The target is the tRNA threonylcarbamoyladenosine biosynthesis protein TsaE from Borreliella burgdorferi.

Target sequence: MILEFKSEKKMINFSKSFFYPLPIGKIFVLSGDMGSGKTSFLKGLALNLGISYFTSPTYNIVNVYDFINFKFYHIDLYRVSSLEEFELVGGLEILMDLDSIIAIEWPQIALSIVPKDRLFSLTFKIVGSGRVVELNG

Starting minibinder sequence: DRERRKREQKERIREFYERFKRDAENGADPSREYSISFEDDDDGDDDPITITLPAGAWSSLSKEYWDGFFDRVIEMV

Predicted complex (target, then binder):
């Protein structure tokens, strides 16, 4: 599926509809250049969850949002150079949490261990002032 | 008149979805593509949103997901 937006604002507003109902049990991997809209697209999920402060965990690798019946894990692997580093932050335990929502920005180093039956791959591209999002199933 | 235009877009999106679903369930070429452009209900901004679907995308997600997704898209209009 390919989604085309003329602006980042259009993409963010659309993302609320993409992440509803809440995708519990799913793992989203988000690829694309810096500023392509990965974190911005996740704002639709954050809004649906009632999260007020939503930023990429680029330096701390993992943000965890606790809800009554599930967790949301927001992961940014931009600064992670090995699977060992991902494991050190609890990455394997996170992937085994079947009652969670998981979003991984810069997923390349971890792709081989993401369970394919839970995986949604999103690729983000800048086109002028607009954005393109490709869902690879 | 604005309400008529919104109703017409909703009908186009609904017909687009029914065609995508019907053709995919009837064994259409997985690489055949369907595309729709529409304007959301965003004040002062008429720039379209475009959805492009290959027929093969139908099997990658559940019917329940697709039904819900297009219901939400229709509500954006």

All structures and outcomes here are predictions from a structural model, plausible but untested by experiment.

Trial 1 changes the binder's Arg72 to Gln and Met76 to Ile, both in helix 3. The variant's predicted affinity probably stays level with the starting design, which remains the incumbent. Gln72 still rests against the target's Ser17 and Tyr20 but loses arginine's hydrogen bonds to their backbone, while Ile76 keeps the contact with target Phe14. New hydrogen bonds from binder Ser60 and Tyr65 may compensate.

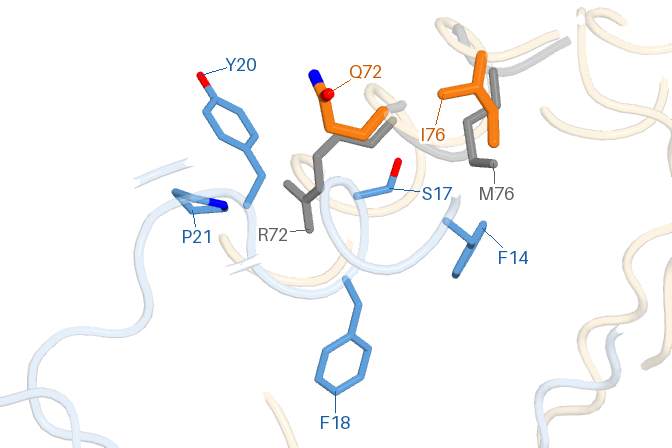
Arg72 to Gln and Met76 to Ile, with old side chains gray, new ones orange, and target Phe14, Ser17, Phe18, Tyr20 and Pro21 blue. Dashes in these pictures mark polar contacts in a single prediction; the description keeps to bonds found in a majority of the models.

Trial 2 changes the binder's Arg32 to Ser, Leu61 to Phe and Tyr65 to Trp. Together they improve modelled affinity, and this variant becomes the incumbent. Loop residue Leu61 touches only target Phe120, whereas Phe61 also reaches Leu135, Asn136 and Gly137. In helix 3, Tyr65 grazes target Phe18, whereas Trp65 lies against Met1, Phe18 and Phe120. Position 32 makes no lasting contact, so the larger aromatics probably help by covering more hydrophobic surface, though no mutation is isolated.

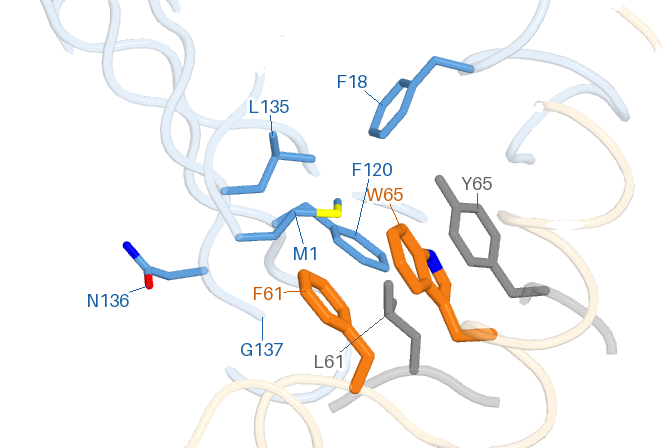
Leu61 to Phe and Tyr65 to Trp, with target Met1, Phe18, Phe120, Leu135, Asn136 and Gly137.

Trial 3 changes the binder's Ser60 to Leu and Met76 to Leu. Predicted recognition of the target is slightly better, and both mutations are carried forward. In helix 2, Leu60 exchanges serine's faint touch on target Gly137 for contact with Asn136. Leu76 keeps target Phe14 but leaves Ser17. Binder Ile51 and Val73 now meet target Phe14, and binder Phe61 meets target Phe18, suggesting a snugger fit on these rings despite losses elsewhere.

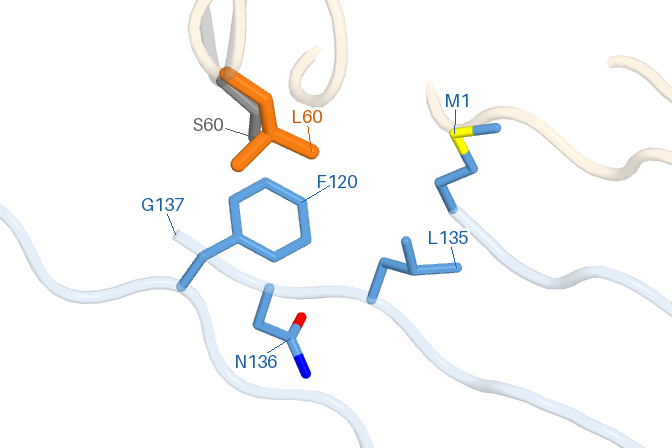
Ser60 to Leu near target Leu135, Asn136 and Gly137, with the old binder laid onto the new pose.

Trial 4 changes the binder's Pro48 to Glu and Val73 to Asp. Computed affinity sinks far below the incumbent's. Glu48, in a loop, adds a salt bridge and a backbone hydrogen bond to proline's contact with target Lys6. In helix 3, Asp73 trades valine's contact with target Phe14 for a hydrogen bond to Ser17. Stripping water from a carboxylate beside a hydrophobic patch is costly, and may outweigh the new polar bonds.

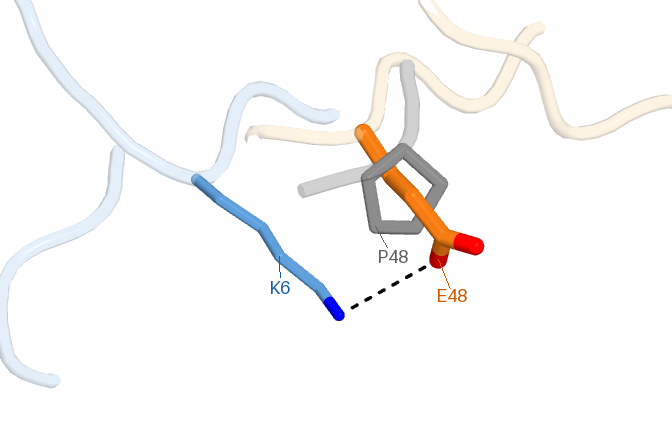
Pro48 to Glu beside target Lys6.

Trial 5 changes the binder's Arg72 to Glu alone, which weakens predicted affinity. Glu72 stays against target Ser17 and Tyr20 but cannot donate hydrogen bonds to their backbone. Glutamine also loses those bonds in trial 1, without an overall penalty, so the likelier problem is a negative charge near backbone carbonyl oxygens.

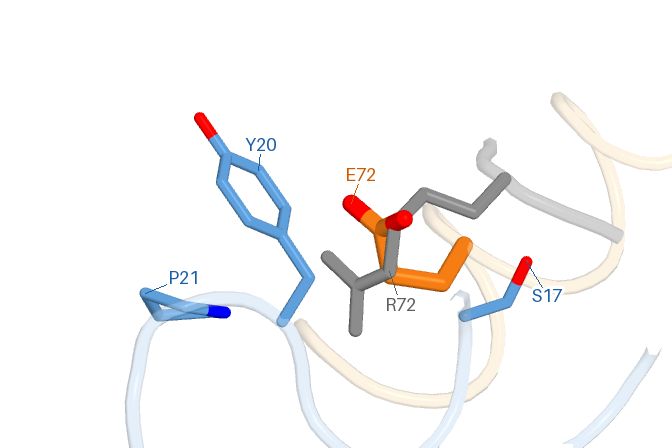
Arg72 to Glu beside target Ser17, Tyr20 and Pro21.

Trial 6 changes the binder's Asp40 to Thr, Thr50 to Val and Leu53 to Phe. Modelled recognition of the target is poorer. Loop position 40 exchanges its salt bridge with target Lys10 for a hydrogen bond. In strand 2, Val50 preserves the backbone pairing with target Glu4, and Phe53 still meets target Met1. Binder Ile51 and Phe61 lose target Phe14 and Phe18, respectively, but no single mutation can be blamed.

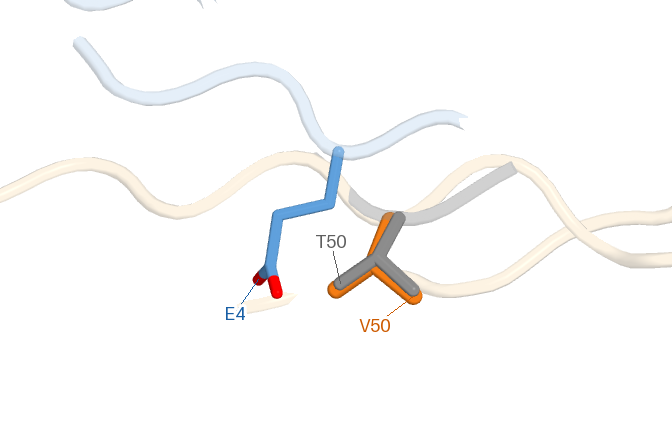
Thr50 to Val opposite target Glu4.

Trial 7 changes the binder's Leu53 to His. The variant's expected affinity falls far below the incumbent's. Histidine touches target Met1 as leucine does, so that contact does not explain the drop. Along the same strand, binder Ile49 and Ile51 both lose target Phe14, suggesting that a polar ring here disturbs how the strand's hydrophobic face sits.

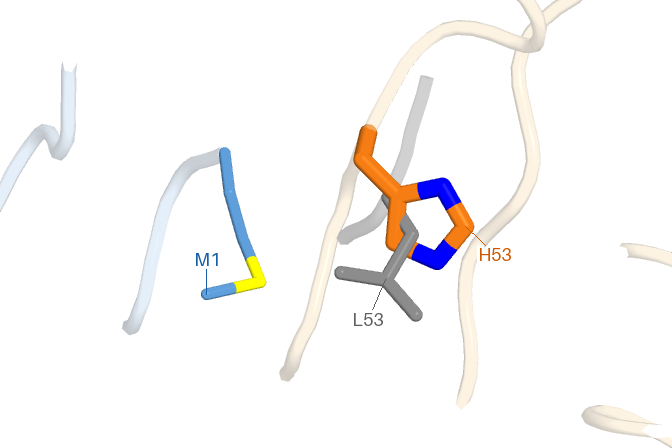
Leu53 to His next to target Met1.

Trial 8 changes the binder's own Lys10 to Arg, along with Arg72 to Glu. The pair weakens computed affinity. Binder position 10, in helix 1, has no lasting target contact with either side chain. Glu72 again loses the hydrogen bonds to target Ser17 and Tyr20, and trial 5 suggests that this mutation is enough to account for the result.

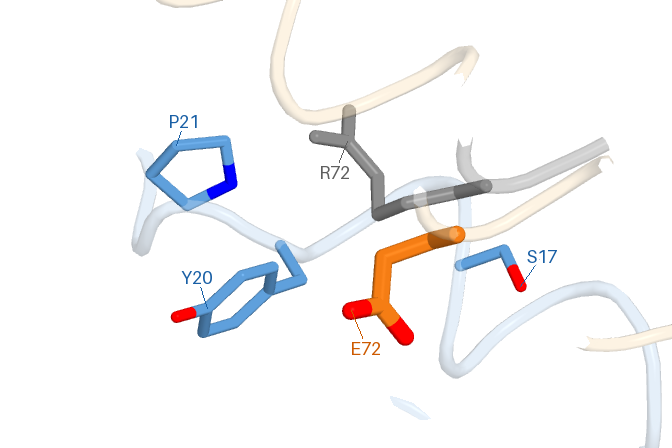
Arg72 to Glu, with target Ser17, Tyr20 and Pro21.

Trial 9 changes the binder's Asp47 to Tyr, Phe69 to Tyr and Arg72 to Trp. Predicted recognition is far poorer. In the incumbent, loop residue Asp47 lies against target Lys6 and Lys10, Phe69 in helix 3 nestles among target Met1, Phe14 and Phe18, and Arg72 bonds to the target backbone. The variant cannot be placed reliably on the target, so its contacts are unknown and the cause stays open.

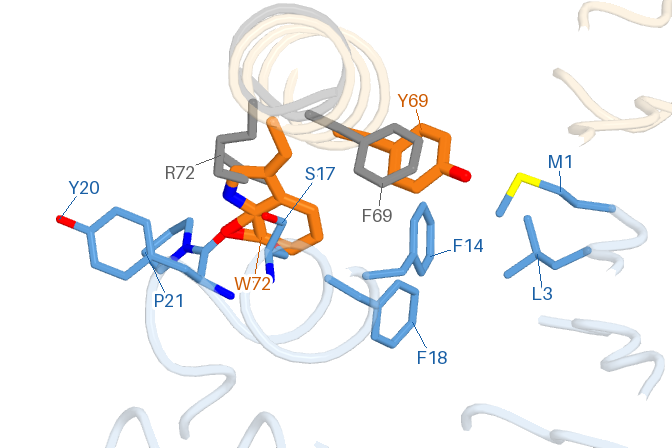
Arg72 to Trp and Phe69 to Tyr, with target residues including Met1, Phe14, Ser17, Phe18 and Tyr20.

Trial 10 changes the binder's Trp65 to Ile. Modelled affinity probably sinks below the incumbent's. Tryptophan rests on target Phe18, whereas isoleucine holds no consistent contact with the target. The short, branched side chain apparently cannot span the gap that the broad indole ring fills.

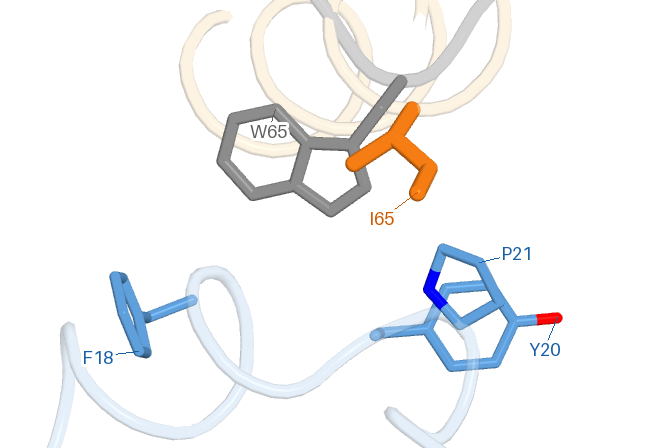
Trp65 to Ile near target Phe18, Tyr20 and Pro21.

Trial 11 changes the binder's Leu60 to Asn and Leu76 to Ala, a combination that lowers predicted affinity. The leucines lie against target Asn136 and Phe14, respectively. Asn60 only skims target Met1, Asn136 and Gly137, while Ala76 leaves target Phe14 and just brushes Ser17. Lost nonpolar bulk at either position could be responsible.

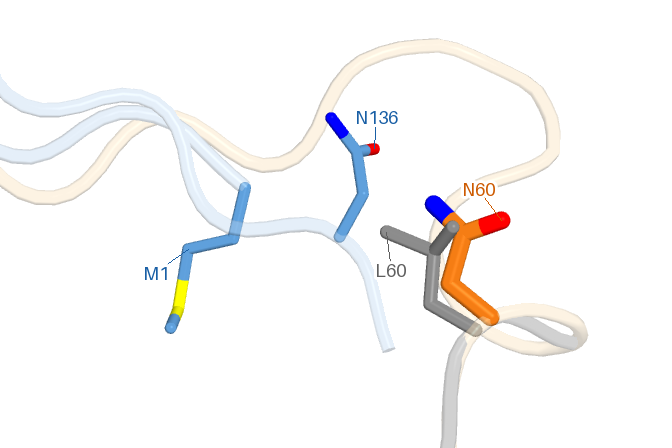
Leu60 to Asn near target Met1 and Asn136, with the old binder laid onto the new pose.

Trial 12 changes the binder's Asp45 to Ser and Glu75 to Ala. Computed recognition is intact, and the incumbent stays. Loop position 45 trades its salt bridge with target Lys10 for a backbone hydrogen bond, and position 75 in helix 3 has no regular target partner either way. Binder Asp43 gains a salt bridge to target Lys9, so the loop's acids may cover for one another.

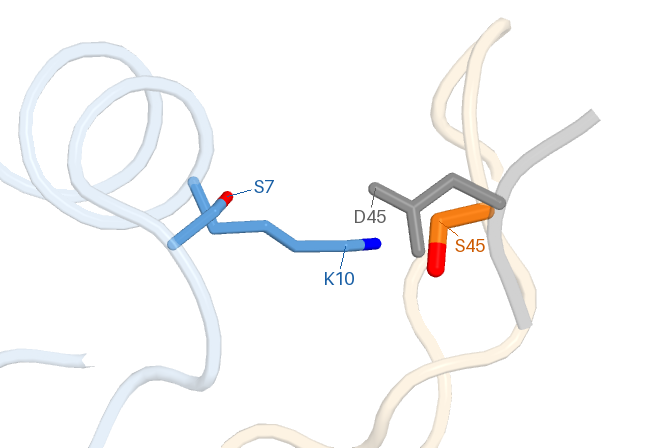
Asp45 to Ser beside target Ser7 and Lys10.

Trial 13 changes the binder's Phe38 to Met and Trp65 to Arg. The variant's affinity is predicted to drop below the incumbent's. In strand 1, position 38 loses only a marginal touch on target Phe14. Arg65 hydrogen-bonds to the backbone of target Phe18 in place of tryptophan's close fit, and binder Phe61 also loses that residue. A polar bond seems a poor exchange for covering this ring, although Met38 may contribute.

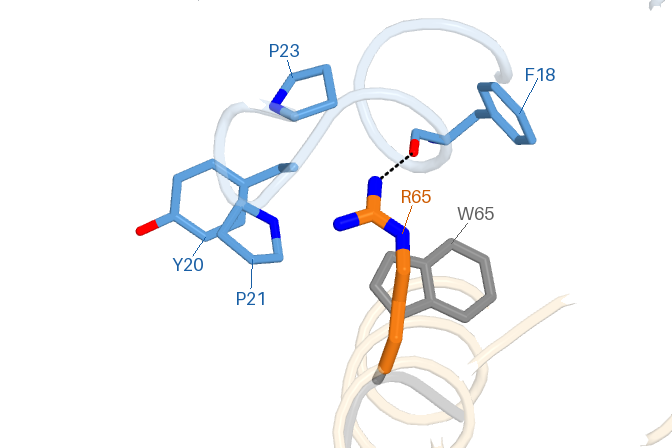
Trp65 to Arg near target Phe18, Tyr20, Pro21 and Pro23.

Trial 14 changes the binder's Asp45 to Glu and Phe61 to Ile, which greatly weakens modelled affinity. Glu45 keeps the charge but loses the salt bridge with target Lys10. Ile61 meets only target Phe120, where phenylalanine spans Phe18 and Phe120. Since the salt bridge appears dispensable in trial 12, the missing ring is the likelier cause.

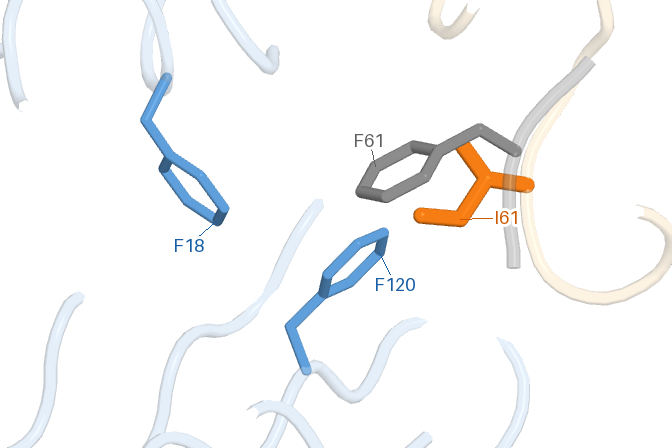
Phe61 to Ile, with target Phe18 and Phe120.

Trial 15 changes the binder's Trp65 to Leu and Arg72 to Ala. Expected recognition is slightly poorer. Leu65 leaves target Phe18 and scarcely reaches Lys26. Ala72 loses target Tyr20 but still touches Ser17, with a backbone hydrogen bond. The contacts do not show why this pair costs less than Ile65 alone.

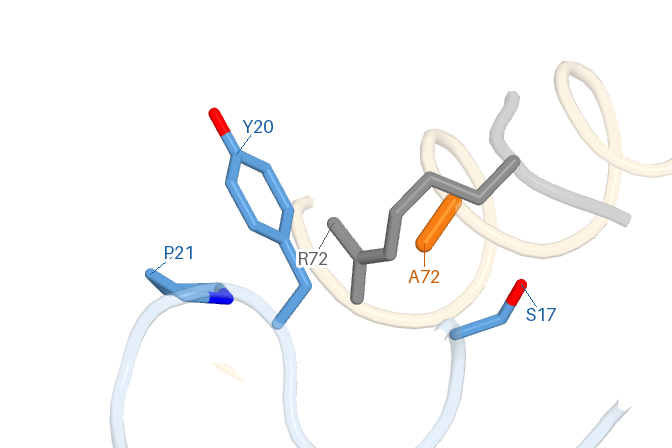
Arg72 to Ala beside target Ser17, Tyr20 and Pro21.

Trial 16 changes the binder's Asp40 to Glu. Predicted affinity probably stays level with the incumbent's, and the mutation is not kept. The longer acid preserves the salt bridge with target Lys10 and adds a hydrogen bond to Asn13. Such a bond may yield little because it replaces bonds to water.

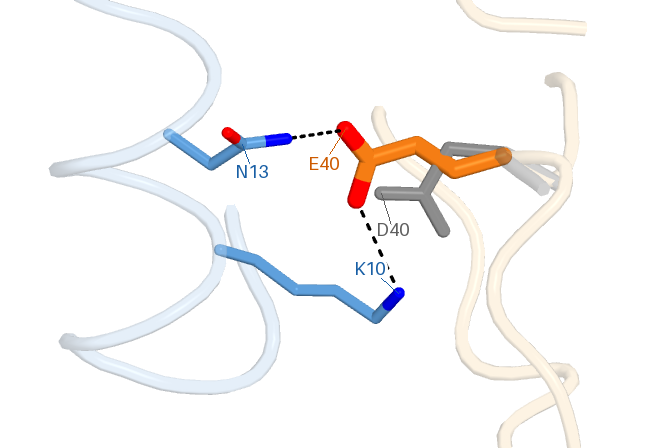
Asp40 to Glu near target Lys10 and Asn13.

Trial 17 changes the binder's Asp40 to Trp and Asp42 to Gln. This leaves computed affinity about as it is, and the incumbent stands. Trp40 replaces the salt bridge to target Lys10 with a backbone hydrogen bond and leans on Asn13 and Phe14. Position 42 loses its faint contact with target Lys9 and Lys10. Binder Asp43 now pairs with target Lys10, again suggesting interchangeable acids.

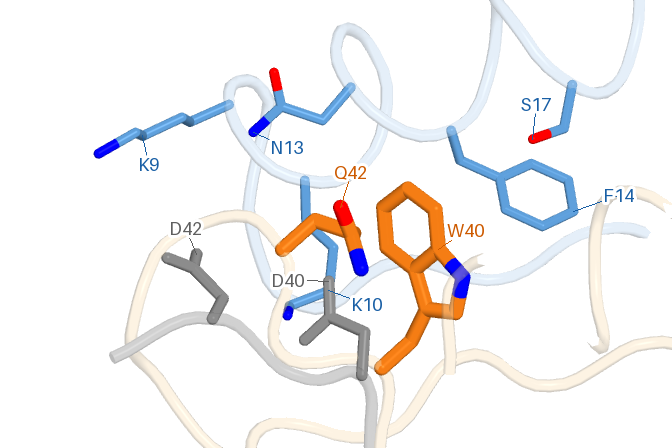
Asp40 to Trp and Asp42 to Gln, with target Lys9, Lys10, Asn13, Phe14 and Ser17.

Trial 18 changes the binder's Phe61 to Leu and Arg72 to Tyr. Modelled recognition is far poorer. Leu61 keeps target Phe120 but loses Phe18, as Ile61 does. Tyr72 stays against target Ser17 and Tyr20, replacing arginine's bonds to their backbone with a hydrogen bond to Tyr20. The parallel with trial 14 points to position 61, without clearing Tyr72.

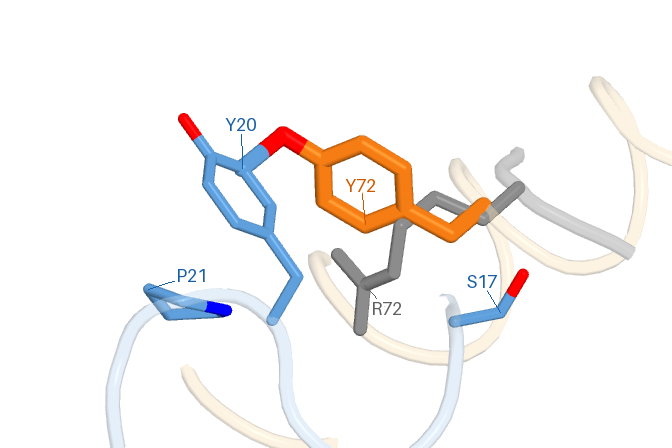
Arg72 to Tyr beside target Ser17, Tyr20 and Pro21.

Trial 19 changes the binder's Pro54 to Ser, in strand 2. Predicted affinity rises above the incumbent's, and the mutation is kept. Proline only grazes target Met1 and serine makes no lasting contact, so the contacts do not explain the gain. Removing proline's backbone constraint may let the strand settle more comfortably.

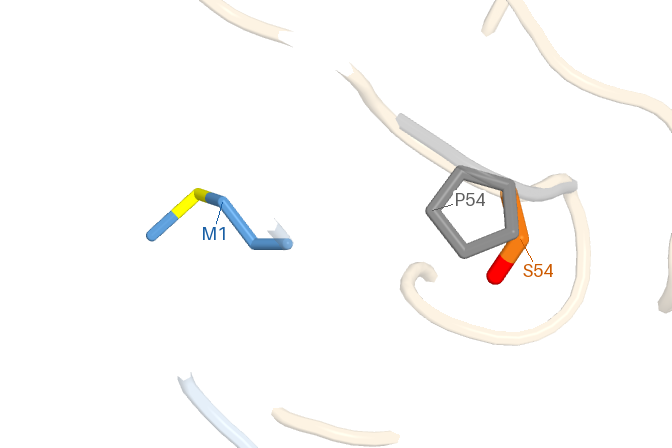
Pro54 to Ser near target Met1.

This variant is the best overall and is predicted to bind far better than the starting design. It carries Arg32 to Ser, Pro54 to Ser, Ser60 to Leu, Leu61 to Phe, Tyr65 to Trp and Met76 to Leu.

Final sequence: DRERRKREQKERIREFYERFKRDAENGADPSSEYSISFEDDDDGDDDPITITLSAGAWSLFSKEWWDGFFDRVIELV

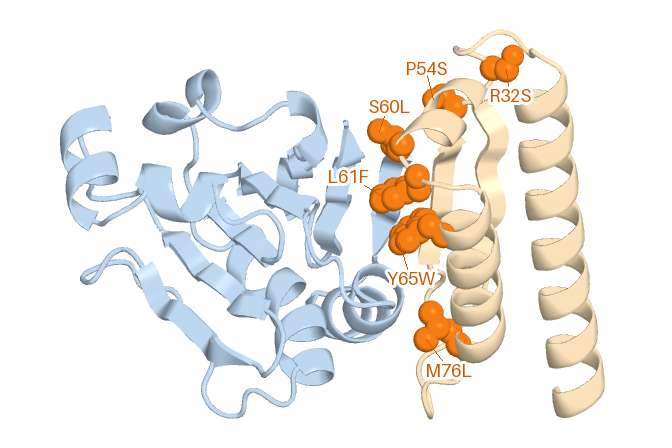
The final complex, with the target pale blue, the binder pale orange, and side chains that differ from the start as orange spheres.

The predictions favor a binder that covers the target's hydrophobic surface at Met1, Phe14, Phe18 and Phe120. They prefer large aromatics at binder positions 61 and 65, with phenylalanine spanning target Phe18 and Phe120 and tryptophan reaching Phe18. Binder Leu60, Trp66, Phe69, Val73 and Leu76 complete the nonpolar face. Alongside it, binder Thr50 and Thr52 pair backbone to backbone with target Glu4 and Ile2, in a strand that carries hydrophobic Ile49, Ile51 and Leu53 and fares better with serine than proline at 54.

At the edges, the predictions favor arginine at binder position 72, or possibly glutamine, against target Ser17 and Tyr20. The binder's acidic loop complements target Lys10, though the exact placement of its acids seems flexible. Single mutations argue against His53, Ile65 and Glu72 in the binder. Combined mutations argue, less directly, against aliphatic residues at 61, aspartate at 73, and giving up the leucines at 60 and 76 together. Extra polar bonds are not expected to repay lost cover of the target's aromatic rings.